The target is the cyanobacterial UPF0367 protein tsr0804: MYTIDLILRHVPMPVSIERKESAAAMAVYQQIQQAMASGTPTFLELTCDRQVGKKLTVLTSEIVAVQMADKDAPSSTISRGGFFAQLVQQTSN

The starting binder is an antibody Fv: VH: EVQLVQSGAEVKKPGASVKVSCKASGYTFTRNSIHWVRQAPGQGLEWMGRIRTYNGNTNYAQKFQGRVTMTRDTSISTAYMELSRLRSDDTAVYYCARDLFDYWGQGTLVTVSS VL: QSVLTQPPSVSEAPRQRVTISCSGSSSISDNSLRHWYQQLPGKAPKLLIYYNNNRPAGVSDRFSGSKSGTSASLAISGLQSEDEADYYCAAFDYSLPEWVFGGGTKLTVL

Computed backbone of the complex, before any changes:
Amino acid sequence: MYTIDLILRHVPMPVSIERKESAAAMAVYQQIQQAMASGTPTFLELTCDRQVGKKLTVLTSEIVAVQMADKDAPSSTISRGGFFAQLVQQTSN
Amino acid sequence: EVQLVQSGAEVKKPGASVKVSCKASGYTFTRNSIHWVRQAPGQGLEWMGRIRTYNGNTNYAQKFQGRVTMTRDTSISTAYMELSRLRSDDTAVYYCARDLFDYWGQGTLVTVSS
Amino acid sequence: QSVLTQPPSVSEAPRQRVTISCSGSSSISDNSLRHWYQQLPGKAPKLLIYYNNNRPAGVSDRFSGSKSGTSASLAISGLQSEDEADYYCAAFDYSLPEWVFGGGTKLTVL
């Protein structure tokens, strides 16, 4: 499982979705990157492989950061948090 | 159905300005950005810039920075592109397009000649 | 210098398969998604492929897209005379930052 975490302006907690396959997670990560950089599309609808039926629509101008991580990789647990958590705290003020 | 309908063809002299309109229908105007893309005769597509319709924020191509202004009027679901200090190499068909360029207007021919 | 380079023209016989390349310059990122547009003579462009390999509703499965690194391809199988058009790739260049189109490829079905 791969997590994709978004920090939204004025939202105190990250918003998260999951993908089973690394290629699918990378595709979603790249779509979010393009939306943040280009302003296109204005709204992005995201789904989650773990929470079937969940639909998340985000206003792409309000995305401050995006992170992709392998939920099951041992090294990913060592380097988690810190910067991402601090960024969420700063944007909610 | 989604439609983008543009204003009619224009003939301008060098040094003038032109303002092209793009009226949207068939969707919620403020949920999608509008791009402006031009195509000179026999040439390819050239991105000019984009406006986020809900708040008016713009991103202009560097080539047009200082000459292009993109605006919108949400009350009539209409986007505008104004190009100033026209020169002969601005002769082109000007298109508006929605978001990921999924729907395009019919194009507006602007001819700049002396 | 084009950020996205396409061959100016390609041709192939009816019912055959053709590919159109879209090569990114050093300024384009490996993460830059490719989108493809068909422009029939005298018409506005039409979306064929978005996010490298997705087809919108109403686009034939004869059209497919792929990407490897900074290079992408549009493939058209079972060529028909109505496929004669100009084809453009597009991407967002993160370094500019701007949307960019390739120079276009004229497809002739002989």

The site runs from a target helix (Gln30 to Ser38) through a loop (Gly39 to Thr42) to Phe43, with Leu59 and Ser61 nearby. VL mainly faces the helix, and VH the loop and its neighbors. Antibody residues are marked VH or VL and numbered sequentially along each chain.

All structures and binding outcomes here are computed rather than measured. Each trial modifies the best design so far, the incumbent, and is compared with it.

## Trial 1: VL Phe92Asp and Tyr94Trp

In CDR-L3, VL Phe92 rests against target Ala37 and Ser38, while VL Tyr94 lies along Gln33, Gln34 and Ala37 and hydrogen-bonds to the Gln34 backbone. Replacing them with Asp and Trp probably makes a far worse binder, and the variant cannot be placed reliably. A charge beside the helix or an oversized ring could be responsible.

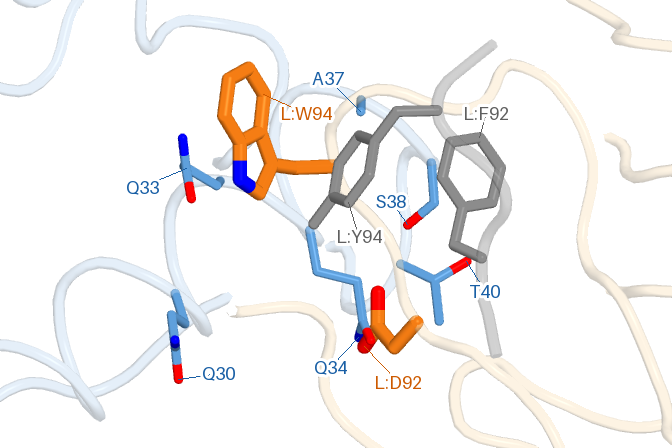
VL Phe92Asp and Tyr94Trp, overlaid on the earlier pose near target Gln34, Ala37 and Ser38, with old side chains gray, new ones orange and target residues blue. Here and below, any dashes link polar atoms that lie close in one sampled model; the text follows the consensus of the predictions, so the two can differ.

## Trial 2: VH Tyr54Arg and Asn55Asp

In CDR-H2, VH Tyr54 touches target Thr42 and Leu59 and hydrogen-bonds to Ser61; VH Asn55 has no stable contact. The double variant is predicted to perform on par with the incumbent. Arg54 loses Thr42 but keeps the other interactions, plausibly because it too is long with a polar tip. Asp55 stays uninvolved.

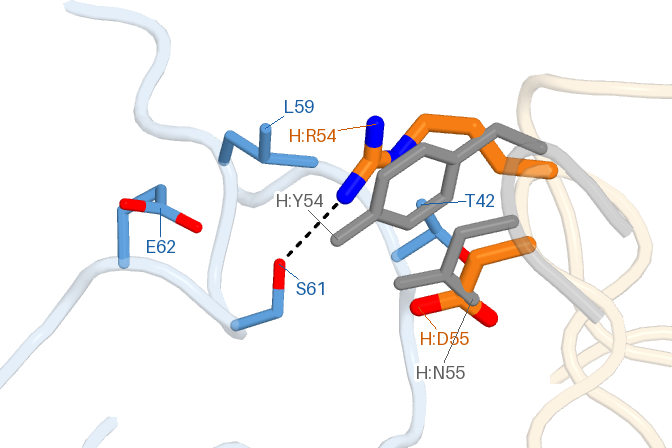
VH Tyr54Arg and Asn55Asp with target Thr42, Leu59 and Ser61.

## Trial 3: VH Asp99Tyr

VH Asp99, in CDR-H3, sits against target Pro41. According to the prediction, the Tyr variant binds far worse, and no credible complex emerges. A large ring may simply not fit where this short acid meets the target loop.

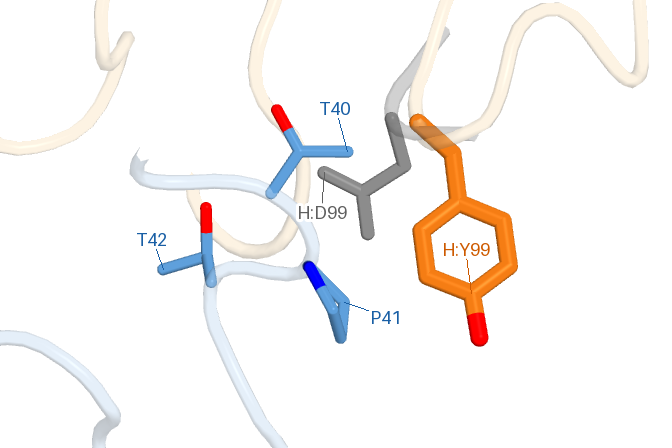
VH Asp99Tyr beside target Thr40, Pro41 and Thr42.

## Trial 4: VL Tyr94Asn

This substitution exchanges the VL ring lying along target Gln33, Gln34 and Ala37 for a small amide. Predicted binding worsens. Asn94 only grazes Ala37, and VL Asn31 stops packing against target Gln30. The amide seems too short to cover the helix.

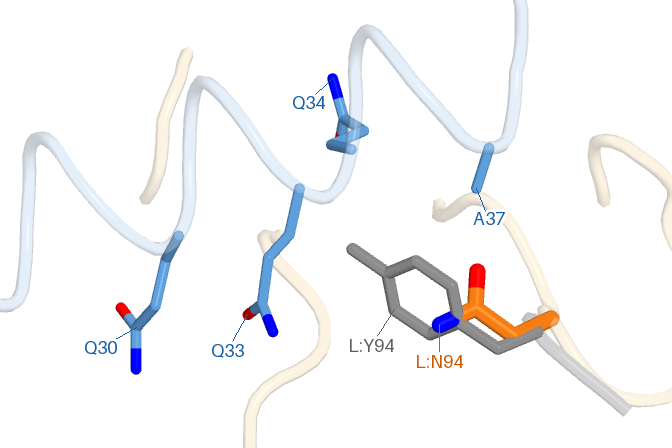
VL Tyr94Asn with target Gln30, Gln33, Gln34 and Ala37.

## Trial 5: VH Arg52His

VH Arg52, in CDR-H2, contacts target Ser61. Changing it to His is probably neutral for binding. His52 meets target Gly39 instead, and VH Ser33 loses hydrogen bonds to Gly39 and Thr42. Either those bonds are worth little or the new contact offsets them.

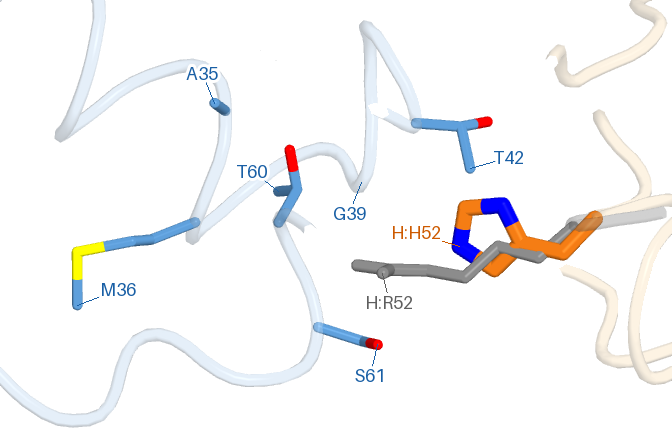
VH Arg52His near target Gly39, Thr42 and Ser61.

## Trial 6: VL Asn31Tyr and Phe92Tyr

VL Asn31, in CDR-L1, touches and hydrogen-bonds to target Gln30, and VL Phe92 covers Ala37 and Ser38. With tyrosine at both positions, the modelled variant performs worse than the incumbent. Tyr92 keeps its contacts and adds a hydrogen bond to the Ala37 backbone, while Tyr31 touches Gln30 without bonding. That lost bond is a possible cause, though neither substitution is tested alone.

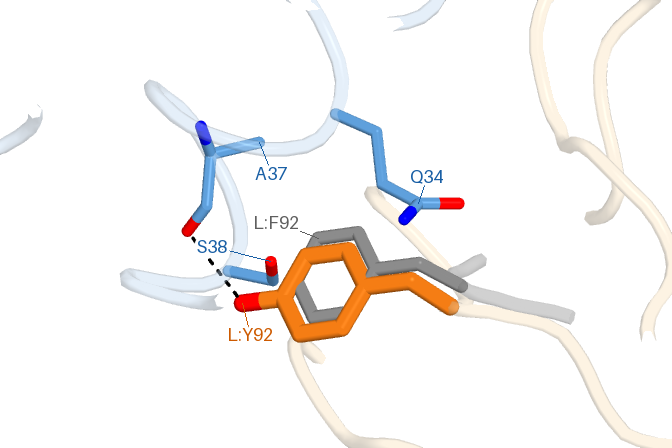
VL Phe92Tyr with target Gln34, Ala37 and Ser38.

## Trial 7: VH Ser33Ala

VH Ser33, in CDR-H1, hydrogen-bonds to the target's Gly39 backbone and to Thr42, which its own backbone also binds. The prediction has the Ala variant binding better, and it becomes the incumbent. Only the backbone bond to Thr42 remains. A hydroxyl must shed water to enter an interface, and this one's bonds may not have repaid that cost.

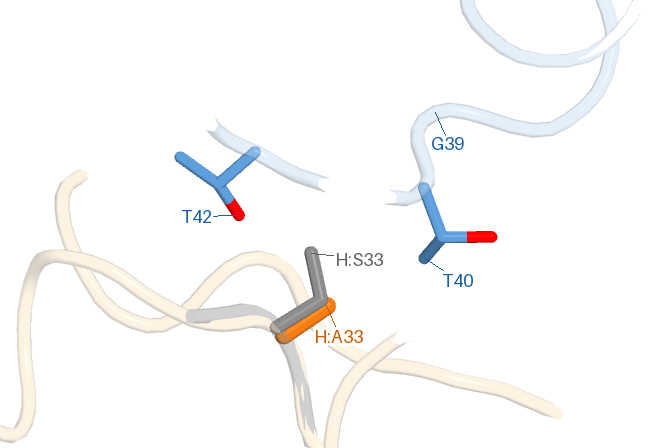
VH Ser33Ala beside target Gly39, Thr40 and Thr42.

## Trial 8: VL Leu33Ala and Tyr94Leu

VL Leu33 nestles against target Gln30, Gln31 and Gln34, and VL Tyr94 covers the adjoining stretch of helix. With Ala and Leu in their places, predicted binding worsens sharply and the pose becomes uncertain. Shrinking both side chains likely removes too much of the surface holding the helix.

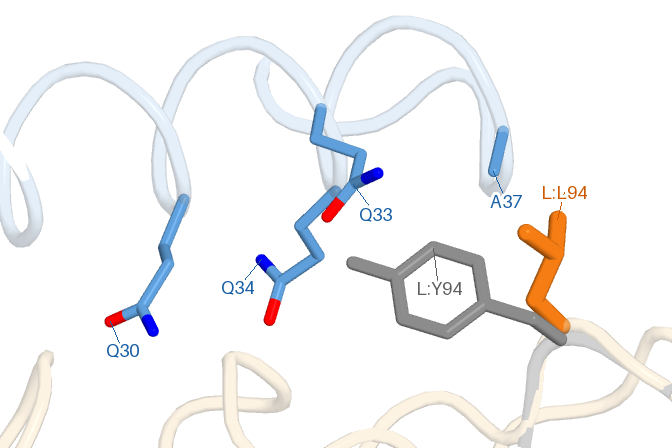
VL Tyr94Leu, overlaid on the earlier pose, with target Gln33, Gln34 and Ala37.

## Trial 9: VH Arg31Phe

In the incumbent, VH Arg31 leans on target Phe43 and makes a backbone hydrogen bond to Thr42. Phe here probably leaves binding unchanged. It keeps the Phe43 contact without the backbone bond, while VL Trp99 gains a hydrogen bond to target Thr40. An arginine stem and an aromatic ring appear to serve Phe43 similarly.

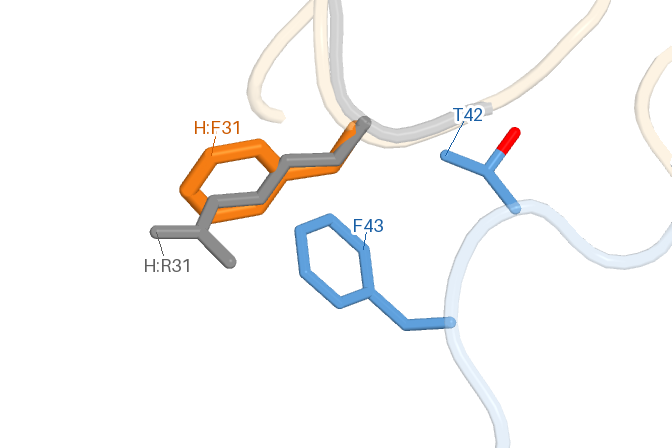
VH Arg31Phe with target Thr42 and Phe43.

## Trial 10: VH Leu100Val

VH Leu100, in CDR-H3, now rests on target Pro41. The shorter Val is predicted to perform worse against the target. It contacts Thr40 instead, and although VH Asp99 picks up Thr40 and VL Phe92 picks up Gln34, these gains apparently do not replace leucine's fit against the proline.

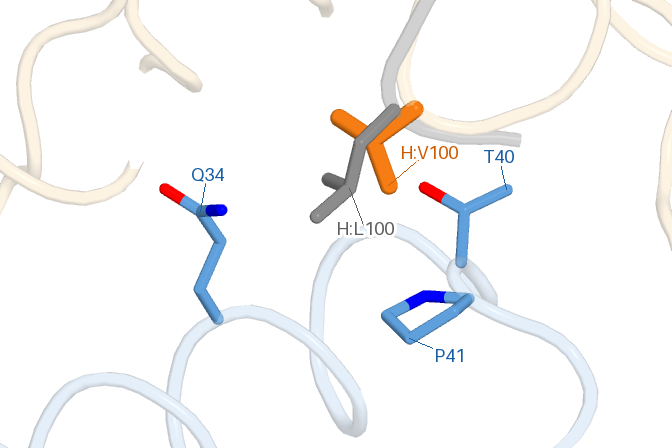
VH Leu100Val with target Gln34, Thr40 and Pro41.

## Trial 11: VH Asn32Ala

VH Asn32, in CDR-H1, only brushes target Thr42. According to the prediction, the Ala variant binds better, so it joins VH Ser33Ala in the incumbent. Ala32 makes equally little contact, but VH Asp99 gains a hydrogen bond to the Thr42 backbone and VL Trp99 bonds to Thr40. The benefit looks indirect: a smaller residue may let its neighbors settle against the target loop.

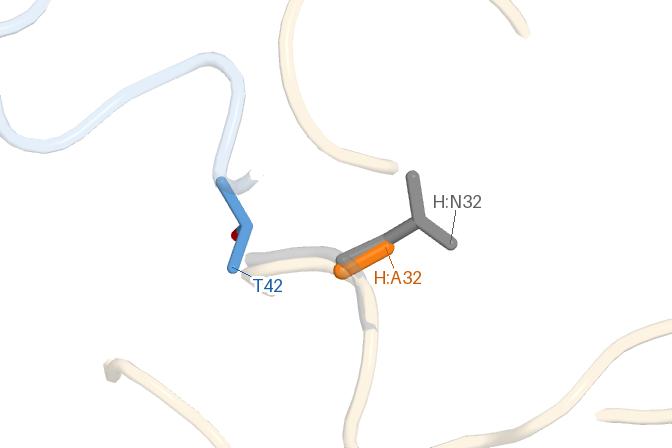
VH Asn32Ala beside target Thr42.

## Trial 12: VL Tyr94Phe

This substitution removes the hydroxyl from VL Tyr94, which lies along the helix and bonds to the target's Gln34 backbone. Predicted binding holds, and the incumbent stays. Phe94 loses the bond but still covers Gln33, Gln34 and Ala37. Set beside the Asn variant, this suggests that the ring does most of the work.

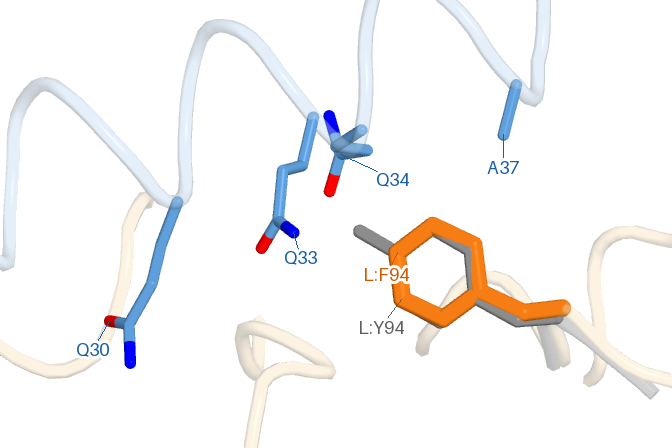
VL Tyr94Phe with target Gln33, Gln34 and Ala37.

## Trial 13: VH Tyr54Phe

VH Tyr54 currently touches target Thr42 and hydrogen-bonds to Ser61. Phe is probably a neutral change, even though it loses both interactions and merely skims Ser61. With Arg also tolerated in trial 2, this position seems to contribute less than its contacts imply.

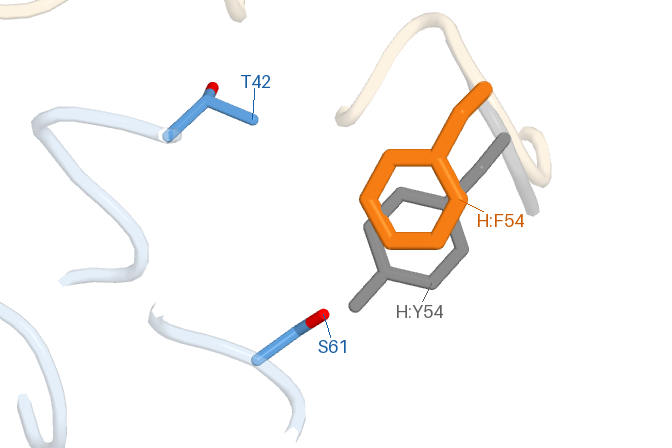
VH Tyr54Phe with target Thr42 and Ser61.

## Trial 14: VH Asp99Ser and VL Tyr94Phe

VH Asp99 now touches target Pro41 and hydrogen-bonds to the backbone and side chain of Thr42; VL Tyr94 still covers the helix and bonds to Gln34. With Ser and Phe, the modelled variant performs far worse and has no dependable pose. Since Tyr94Phe alone is neutral on this incumbent, Asp99Ser is the likely cause. Serine probably lacks the reach and charge to hold Thr42.

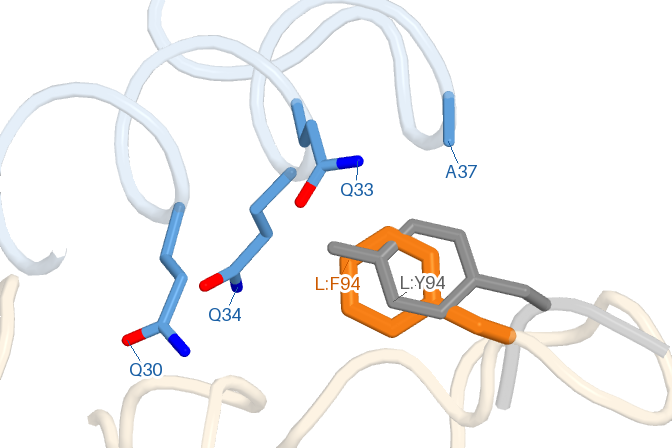
VL Tyr94Phe with target Gln30, Gln33, Gln34 and Ala37.

## Trial 15: VH Arg52Ile and VL His35Thr

VH Arg52 by now makes only faint contact with target Gly39, while VL His35 hydrogen-bonds to Gln34. The prediction has the double variant binding better, and it becomes the incumbent.

Ile52 lightly touches Gly39 and Thr40, and Thr35 makes no lasting contact. VL Phe92 gains Gln34, but VH His35 loses Thr40, and VL Asn31 and Tyr94 lose interactions with Gln33. These contacts do not explain the gain, and neither substitution can be credited alone.

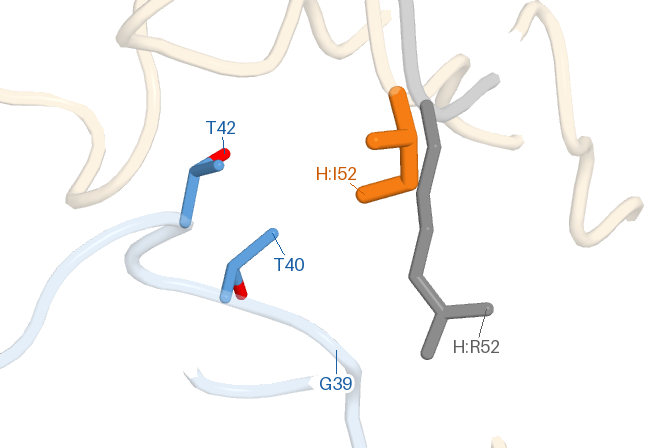
VH Arg52Ile near target Gly39, Thr40 and Thr42.

## Trial 16: VL Tyr94Leu

VL Tyr94 now lies against target Gln34 and Ala37, with its bond to the Gln34 backbone intact. With Leu substituted on its own, predicted binding worsens. Leu94 only glances off Gln33 and Ala37. Hydrophobicity alone seems insufficient: Phe holds up where Leu and Asn fall short, pointing to a need for a flat ring.

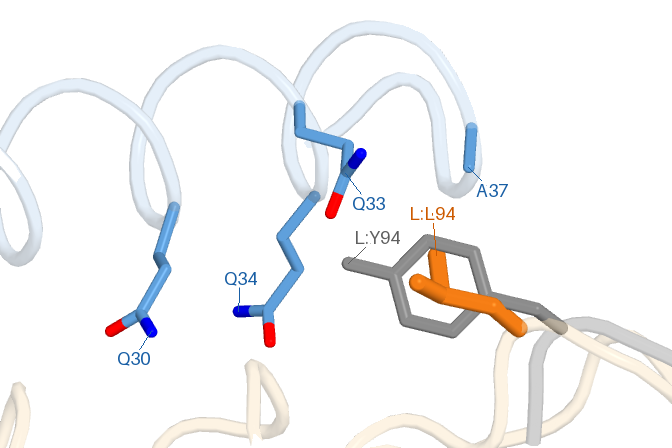
VL Tyr94Leu with target Gln33, Gln34 and Ala37.

## Trial 17: VH Leu100Arg and VL Tyr51Phe

VH Leu100 sits on target Pro41, and VL Tyr51, in CDR-L2, on Gln31. The Arg and Phe pair probably makes a worse binder. Both contacts persist, VH His35 regains Thr40 and VL Asn31 bonds to Gln33 again, so the contacts offer no clear explanation. A charge beside the nonpolar proline may be costly, but the missing tyrosine hydroxyl could also matter.

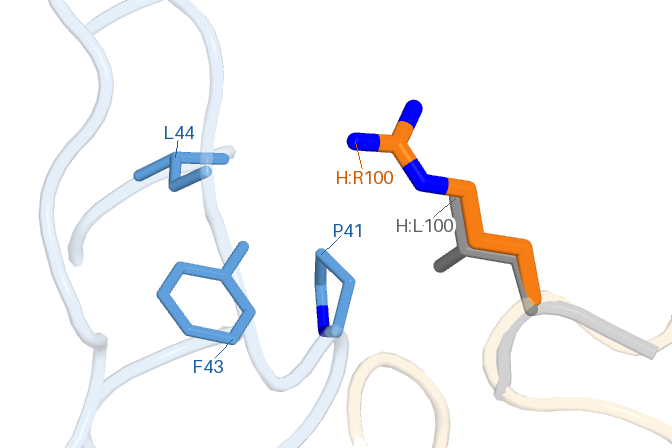
VH Leu100Arg with target Pro41, Phe43 and Leu44.

## What the target wants

The best design is the incumbent from trial 15: VH: EVQLVQSGAEVKKPGASVKVSCKASGYTFTRAAIHWVRQAPGQGLEWMGRIITYNGNTNYAQKFQGRVTMTRDTSISTAYMELSRLRSDDTAVYYCARDLFDYWGQGTLVTVSS VL: QSVLTQPPSVSEAPRQRVTISCSGSSSISDNSLRTWYQQLPGKAPKLLIYYNNNRPAGVSDRFSGSKSGTSASLAISGLQSEDEADYYCAAFDYSLPEWVFGGGTKLTVL

It carries VH Asn32Ala, Ser33Ala and Arg52Ile, plus VL His35Thr. It is predicted to bind far better than the start, with moderate confidence in the modelled interface.

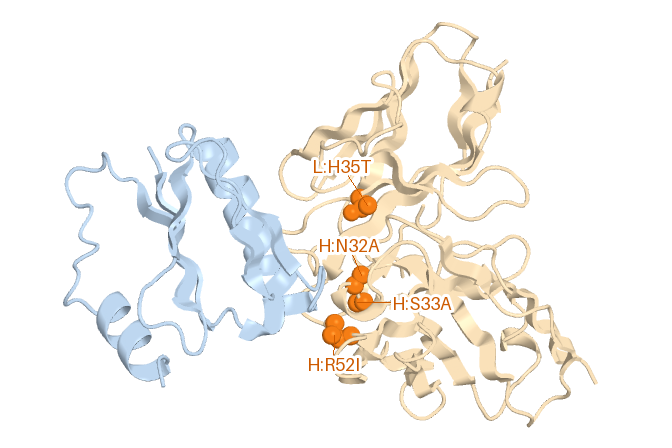
The final complex, with the target pale blue, the binder pale orange and side chains that differ from the start as orange spheres.

Along the target helix, the predictions favor broad side chains lying over the glutamines and Ala37. The clearest case is VL 94, where Tyr or Phe serves and Asn or Leu does not. VL Asn31, Leu33 and Phe92 also look worth keeping, although they are only changed in pairs. VL Tyr51 and Trp99 and VH Arg50 add further helix contacts, whose individual value is untested.

At the target loop, the predictions favor Asp at VH 99 to bond with Thr42, Leu at VH 100 against Pro41, and small alanines at VH 32 and 33. VH 31 and 54 are more forgiving, and the arginine at VH 52 appears dispensable.

The changes to avoid, on these predictions, are making VH 99 bulky or small and neutral, shortening VH 100, and removing the ring at VL 94. Hydrogen bonds alone are a poor guide: several disappear at no predicted cost, while the fit around the target's Gln34, Ala37, Pro41 and Thr42 seems to matter most.